Interviewer: The target is a GatB/YqeY domain-containing protein from Eubacteriales, possibly just one domain of it. Its sequence is: MSLRERLNQDLKDAMRAKDQARMTVIRGIKAAILEAETKSQRTTLDEDAIIGVIAKEVKERKETLPEFERGGRLDLVEKLQTEIHILEEYLPTPLTPEEVQALIAEAIRETGASGPRDMGRVMGWLSPKIRGRADGRAVSELVKAQLQGA

The starting minibinder is: SVFAYALRFFLRFLRAFRRRFFKPGEGKEFKKVEKRLKAETRIIGVEFKPASSSSGGPSQRKVLKFEVKRAFRRVFWRFREKRERRRERRRRK

Computed backbone of the complex, before any changes:
């Protein structure tokens, strides 16, 4: 079953169960997919691109969560945490720190990277392989540290 | 102020939303969506008023932008579901 088909079926199931949180999340995913498909050339996203959309939704919520905490809105914090958990059900298994380090080492070897100027090349190689499985910002910080060698 | 900042996000998202998802000649459909989005944005401005002195700072703007974006997606999806149901009824009749 494709991810699109799974999202469609899960929305129907959430509607029957009157699960408002799941309905909101799934509708948000479908809207984000459509936004991405219409933004450039109205292309249909493949499964990898859909995973990227969902991963971005998780990242955005995780980055916003501290702002809700700082504002004292614990009800909204709980709501966001629920949304993150639902979104993560659609993502592949996260990479372990060891797997991330191995991929970074491989990326540096495969791109011939030797310094910070090669950062874009290394991250270009890494991006499709870590999509939905690791935080791109955290990975980029690790790559930068290794490329600086200081 | 918080309402001024929410209104600015509303106008930016609304302009992009119309351009992206509506054809010329869909003015009636757009007006229905615009009315709903305006109502949602007003509620967001009230609901997310800061309780502390961090009002109008970068963190408050981030929260408002996030919530306005979520409201646009919620309203858009419901609008699209209603259009799809109408198309199905016409095909069956």
């Amino acid at each position: 079953m494709s991810l699109r088909e799974r999202l469609n079926q899960d929305l129907k199931d959430a509607m029957r169960a009157k699960d408002q949180a799941r309905m909101t999340v799934i509708r948000g995913i479908k809207a984000a997919i459509l936004e991405a498909e219409t933004k450039s050339q109205r292309t249909t996203l493949d499964e990898d691109a859909i995973i990227g959309v969902i991963a971005k939704e998780v990242k955005e919520r995780k980055e916003t969560l501290p702002e809700f905490e700082r504002g004292g809105r614990l009800d909204l914090v709980e709501k966001l945490q629920t949304e993150i958990h639902i979104l993560e059900e659609y993502l592949p298994t996260p990479l372990t720190p060891e797997e991330v380090q191995a991929l970074i080492a491989e990326a540096i070897r495969e791109t011939g990277a030797s310094g910070p100027r090669d950062m874009g090349r290394v991250m270009g190689w890494l991006s499709p392989k870590i999509r939905g499985r690791a935080d791109g910002r955290a990975v980029s910080e690790l790559v930068k540290a290794q490329l600086q060698g200081a | 102020s918080v309402f001024a900042y929410a209104l600015r996000f509303f106008l930016r998202f609304l302009r992009a939303f119309r351009r992206r998802f509506f054809k010329p000649g869909e003015g009636k459909e757009f007006k229905k969506v615009e009315k709903r989005l305006k109502a949602e944005t007003r509620i967001i401005g009230v609901e997310f008023k800061p309780a502390s002195s961090s009002s109008g700072g970068p963190s408050q703007r981030k929260v408002l932008k996030f919530e306005v974006k979520r409201a646009f997606r919620r309203v858009f999806w419901r609008f699209r579901e209603k259009r799809e149901r109408r198309r199905e009824r016409r095909r069956r009749k």

Designer: All structures here are computer models, and every effect on binding is predicted from them rather than measured.

Interviewer: What happens with R70->Y + R73->Y in the binder's third helix?

Designer: That design ranks far worse than the start, which stays as the baseline. Originally, binder R73 lies against target A31 and A32 and forms salt bridges with E35 and E57. Binder R70 pairs with target E83, although it also sits near the positive R61 and K79. The mutant cannot be placed reliably on the target. Tyrosine has no positive charge to offer those glutamates, a plausible cause, but the effects of the two mutations can't be separated.

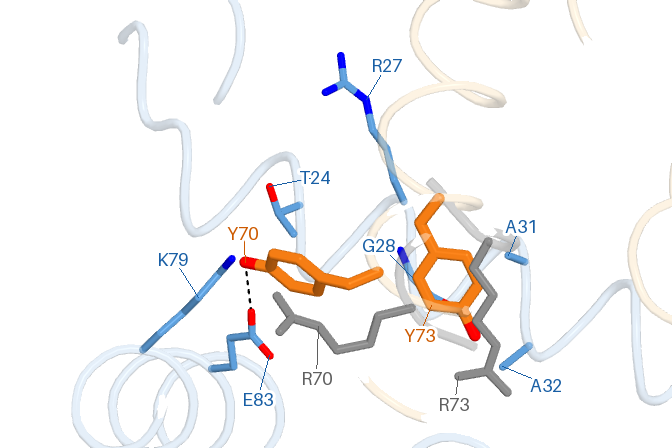
R70->Y and R73->Y near target A31, A32 and E83, with old side chains in gray, new ones in orange and target residues in blue. Throughout, dashed lines are the polar contacts of just the one model drawn; a bond that most other predictions lack is treated as absent in the text.

Interviewer: How about F22->P + F66->H?

Designer: It ranks far worse, with no trustworthy model of the complex. Binder F66, in the third helix, normally nestles among target E60, R61, T64, F68 and L80. Histidine is smaller and more polar, so it probably suits that partly greasy pocket less well. Binder F22 is a loop residue with no consistent target contact, but proline restricts the backbone and could also contribute.

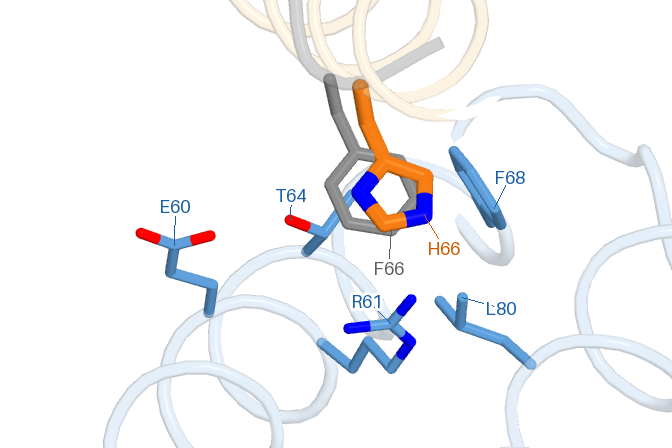
F66->H beside target E60, R61, T64, F68 and L80.

Interviewer: And R20->E + E81->G?

Designer: The pair ranks worse, and its position on the target is uncertain. In the baseline, R20 of the binder's first helix only grazes target E35, T38 and R42, while E81 of the third helix makes a salt bridge with target R27. Glycine cannot form that bridge and tends to loosen helices. A glutamate at binder position 20 might also repel target E35.

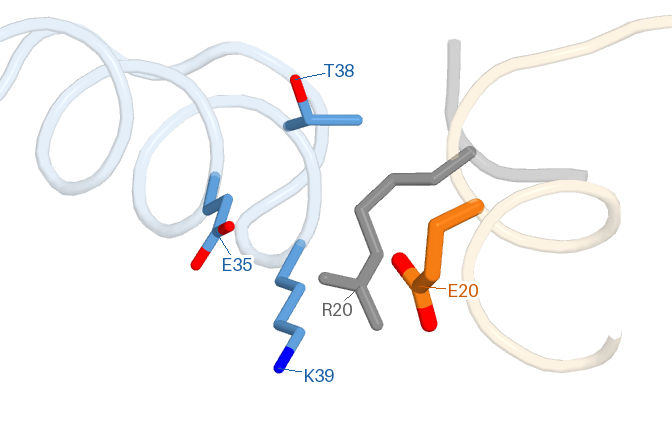
R20->E near target E35, T38 and K39.

Interviewer: What does F48->Y + R73->M do?

Designer: It also ranks worse. Binder F48, in the second helix, rests on target F68 and L76, where tyrosine would bring a polar hydroxyl to a hydrophobic patch. Methionine at binder position 73 keeps much of arginine's reach, but cannot make the salt bridges to target E35 and E57. No dependable arrangement emerges for this design, so both explanations are inferences from the starting structure.

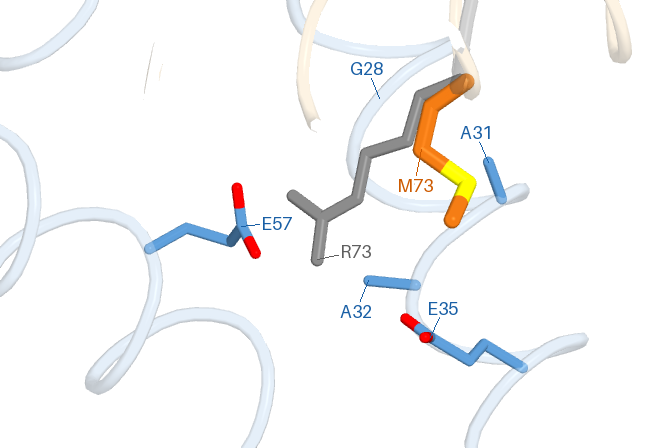
R73->M with target G28, A31, A32, E35 and E57.

Interviewer: Where does A51->K + W77->Q land?

Designer: It ranks better and becomes the baseline. Binder W77, in the third helix, leans on target R27 and K30. Glutamine keeps those contacts and adds A31, while binder F66 loses touch with target T64. A slimmer, polar side chain may sit more comfortably beside those charged residues than a bulky ring does. Binder position 51 is in a loop and holds no lasting contact before or after, though I can't exclude an indirect effect from it.

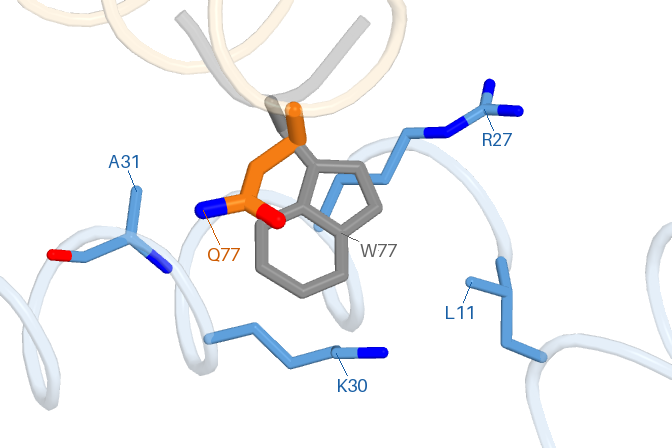
W77->Q beside target L11, R27, K30 and A31.

Interviewer: With those in place, what comes of R12->Y + V63->A?

Designer: The design ranks better, so both mutations carry forward. Binder V63, in the third helix, sits against target E67 and F68. Alanine still touches F68, and now the binder's backbone at both A63 and K62 hydrogen-bonds to target E67. The smaller side chain may let the helix settle closer, although binder E47 loses its salt bridge to target R73. Position 12, in the binder's first helix, has no stable contact either way, and its share of the gain is unknown.

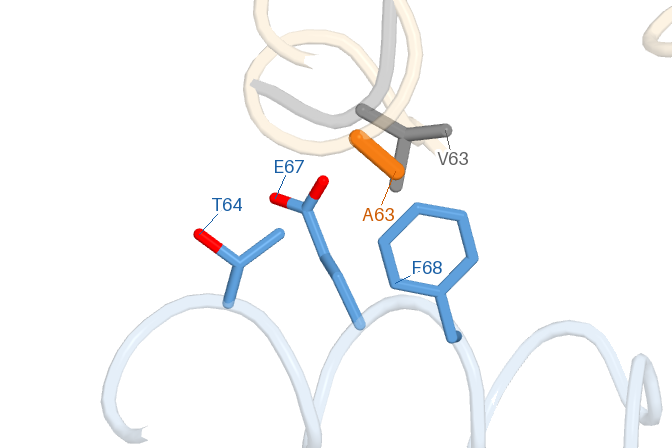
V63->A next to target T64, E67 and F68.

Interviewer: How does A63->L + R73->M compare?

Designer: Far worse is how it ranks, and it yields no convincing complex. Leucine may crowd the spot where binder A63 meets target E67 and F68, while methionine again removes the charge facing target E35 and E57. Both designs containing R73->M fall behind, but each has another mutation that could be responsible.

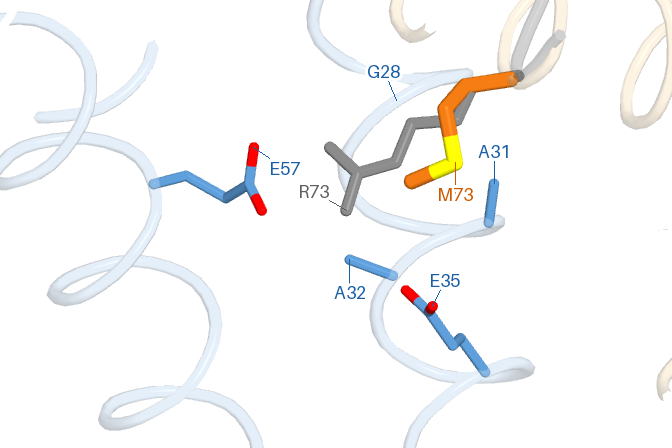
R73->M among target G28, A31, A32, E35 and E57.

Interviewer: What about F13->Y + K35->R?

Designer: The ranking is essentially unchanged, and the baseline stays. These positions lie in the binder's first and second helices, and neither engages the target consistently, before or after. Both swaps are also conservative, one aromatic for another and one positive residue for another, which fits the lack of effect.

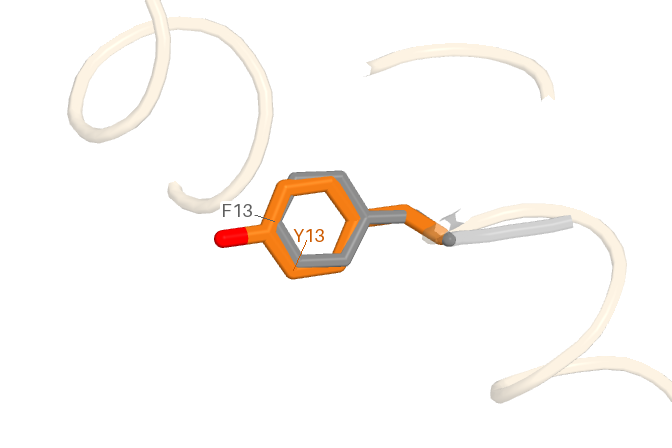
F13->Y, with no target residue close enough to be drawn.

Interviewer: And if the binder takes A16->E + E67->R?

Designer: It ranks about level with the baseline and isn't kept. Binder E67, in the third helix, touches target F68. Arginine reaches L76 as well, but brings its charge close to target R73. Nearby, binder K62 gains a salt bridge to target E63, Q60 meets target E67, and A63 meets target T64. In exchange, the backbone hydrogen bonds to target E67 disappear, as does binder F66's contact with target F68. These shifts may cancel out. Position 16, in the binder's first helix, remains without a regular contact.

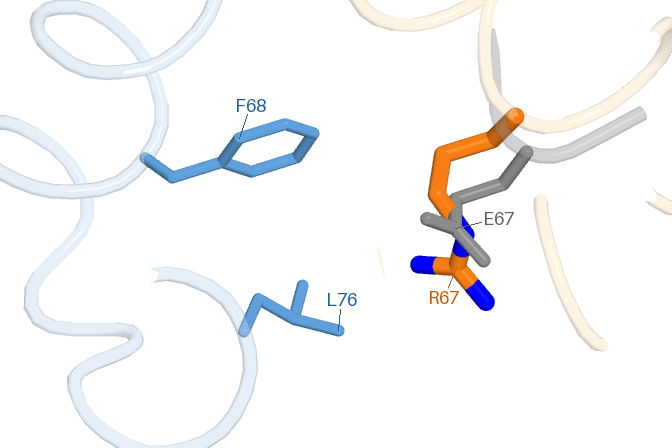
E67->R beside target F68 and L76.

Interviewer: What is the result of A63->V + R73->D?

Designer: That one ranks worse. Aspartate at binder position 73 touches only target A31, and the salt bridges to E35 and E57 are gone. It is short and negative where the target presents acids, a likely mismatch. Valine at binder position 63 returns to packing on target E67 and F68, with the backbone hydrogen bonds from positions 62 and 63 lost. Binder K69 also loses its bridge to target E60. Binder R20 now pairs with target E35 and S59 hydrogen-bonds to target E67, apparently without making up the difference.

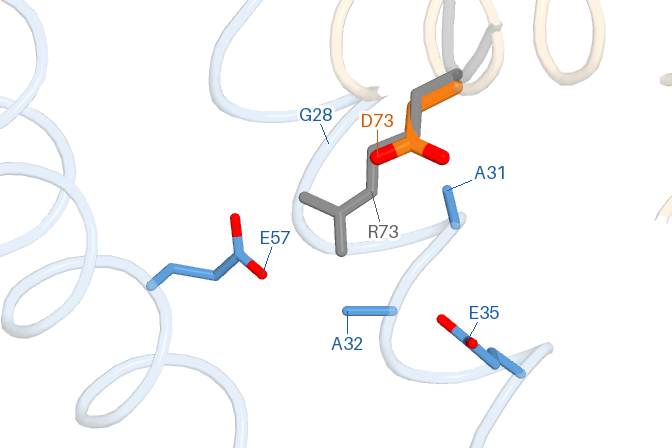
R73->D near target G28, A31, A32, E35 and E57.

Interviewer: How does F21->R + Q60->K fare?

Designer: It ranks worse than the baseline. F21, in the binder's first helix, spreads across target L34, E35 and T38. Arginine retains only L34 and makes no salt bridge with E35, which suggests that a broad hydrophobic face serves better here than a charge. In the third helix, binder Q60 just brushes target E67 and G71, and lysine has no persistent contact. The backbone hydrogen bonds to target E67 vanish too, so either site could explain the drop.

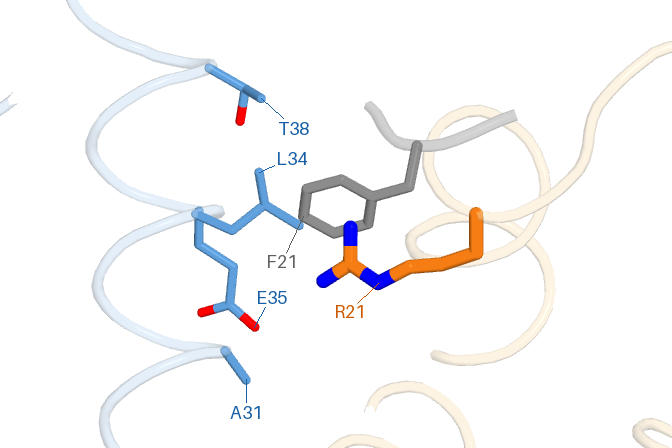
F21->R beside target A31, L34, E35 and T38.

Interviewer: What do the predictions say about R61->N + R73->I?

Designer: The combination ranks worse. Isoleucine at binder position 73 packs against target R27, G28 and A31, but leaves E35 and E57 without their arginine partner. Hydrophobic contact alone seems a poor substitute. Binder R61, also in the third helix, has only a glancing contact with target E67, which asparagine doesn't maintain. Elsewhere, binder K62 loses its backbone bond to target E67, and binder Q77 and R78 stop packing on target K30 and R27, respectively.

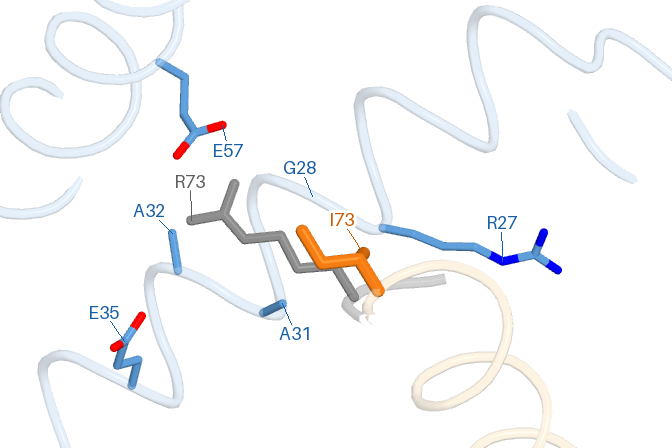
R73->I with target R27, G28, A31, A32, E35 and E57.

Interviewer: And E67->R + R74->V?

Designer: This design ranks better and takes over as the baseline. Binder R74, in the third helix, has no steady partner, whereas valine packs on target T24, whose methyl group suits a small hydrophobic neighbor. Binder R67 only skims target F68 and L76, where the glutamate rested on F68, and binder Q77 lets go of target A31. Since E67->R makes no net difference alongside A16->E, valine is the likelier source of the gain, but neither mutation appears alone.

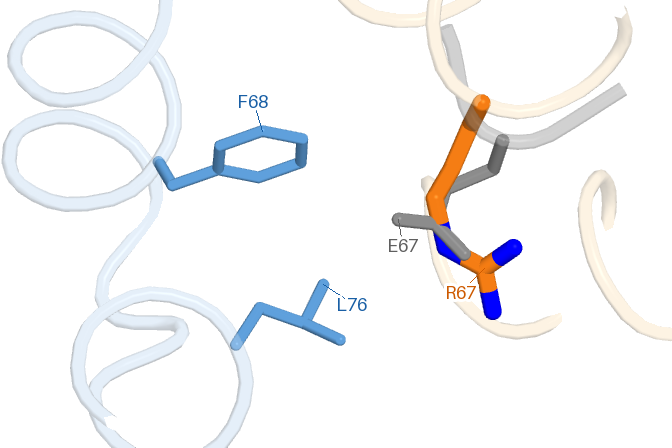
E67->R near target F68 and L76.

Interviewer: From there, what does R70->N + R80->K give?

Designer: A design that ranks worse. Asparagine at binder position 70 removes the positive charge near target R61, but also gives up the salt bridge to E83 and makes only faint contact with target E57 and R61. I infer that the bridge is worth more than the repulsion costs, consistent with the tyrosine design. Farther along the third helix, binder K80 rests on target L34 just as arginine does, while binder F17 loses contact with target E35.

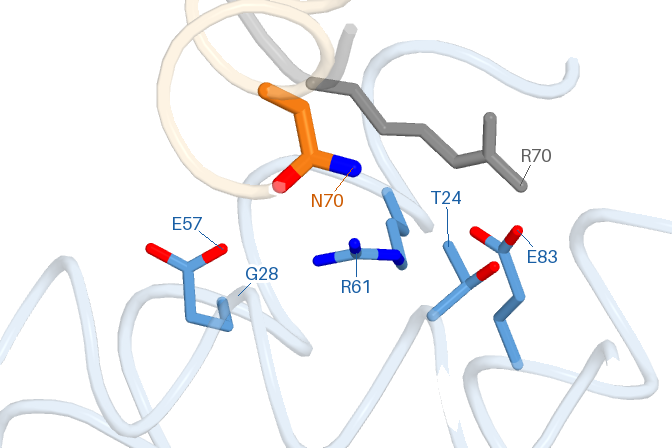
R70->N among target T24, G28, E57, R61 and E83.

Interviewer: How about F30->L + S59->R?

Designer: It ranks much the same, so the baseline stands. Binder S59, in the third helix, hydrogen-bonds to target E67. Arginine gives that up and sits near the like-charged target R70, but binder A63 and F66 both gain contact with target T64, perhaps compensating. Position 30, in the binder's second helix, has no sustained target contact with either side chain.

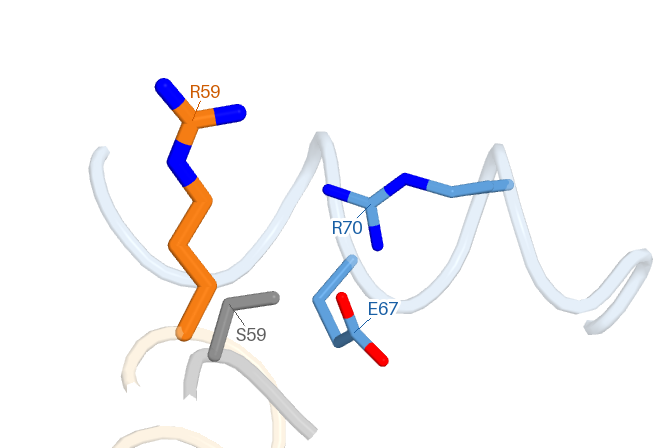
S59->R beside target E67 and R70.

Interviewer: Which design is best overall?

Designer: The one carrying R12->Y + A51->K + V63->A + E67->R + R74->V + W77->Q. It ranks far better than the start, and its interface is predicted with confidence. Its sequence is: SVFAYALRFFLYFLRAFRRRFFKPGEGKEFKKVEKRLKAETRIIGVEFKPKSSSSGGPSQRKALKFRVKRAFRVVFQRFREKRERRRERRRRK

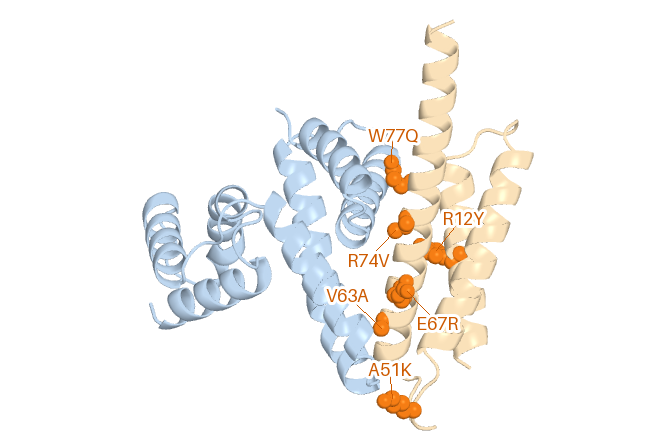
The whole final complex, with the target in pale blue, the binder in pale orange and side chains that differ from the start as orange spheres.

Interviewer: So what does this target want from a binder?

Designer: The predictions favor a helix, here the binder's third, that lays complementary charges along the target. Binder R73 pairs with target E35 and E57, R70 with E83, K69 with E60, and E81 with R27. Arginine at binder position 73 has the most support, since every design replacing it ranks worse, though always with a second mutation.

Aromatic residues supply much of the packing: binder F66 against target E60, R61 and L80, F48 against F68, and F21 against L34 and E35. Elsewhere, the better-ranked designs use smaller side chains, with binder A63 by target F68, V74 on T24, and the polar Q77 along R27 and K30.

The predictions argue against removing the binder's positive charges at 70 and 73. More tentatively, they disfavor glycine at binder position 81, extra bulk at 63, and more polar replacements for the phenylalanines at 21, 48 and 66.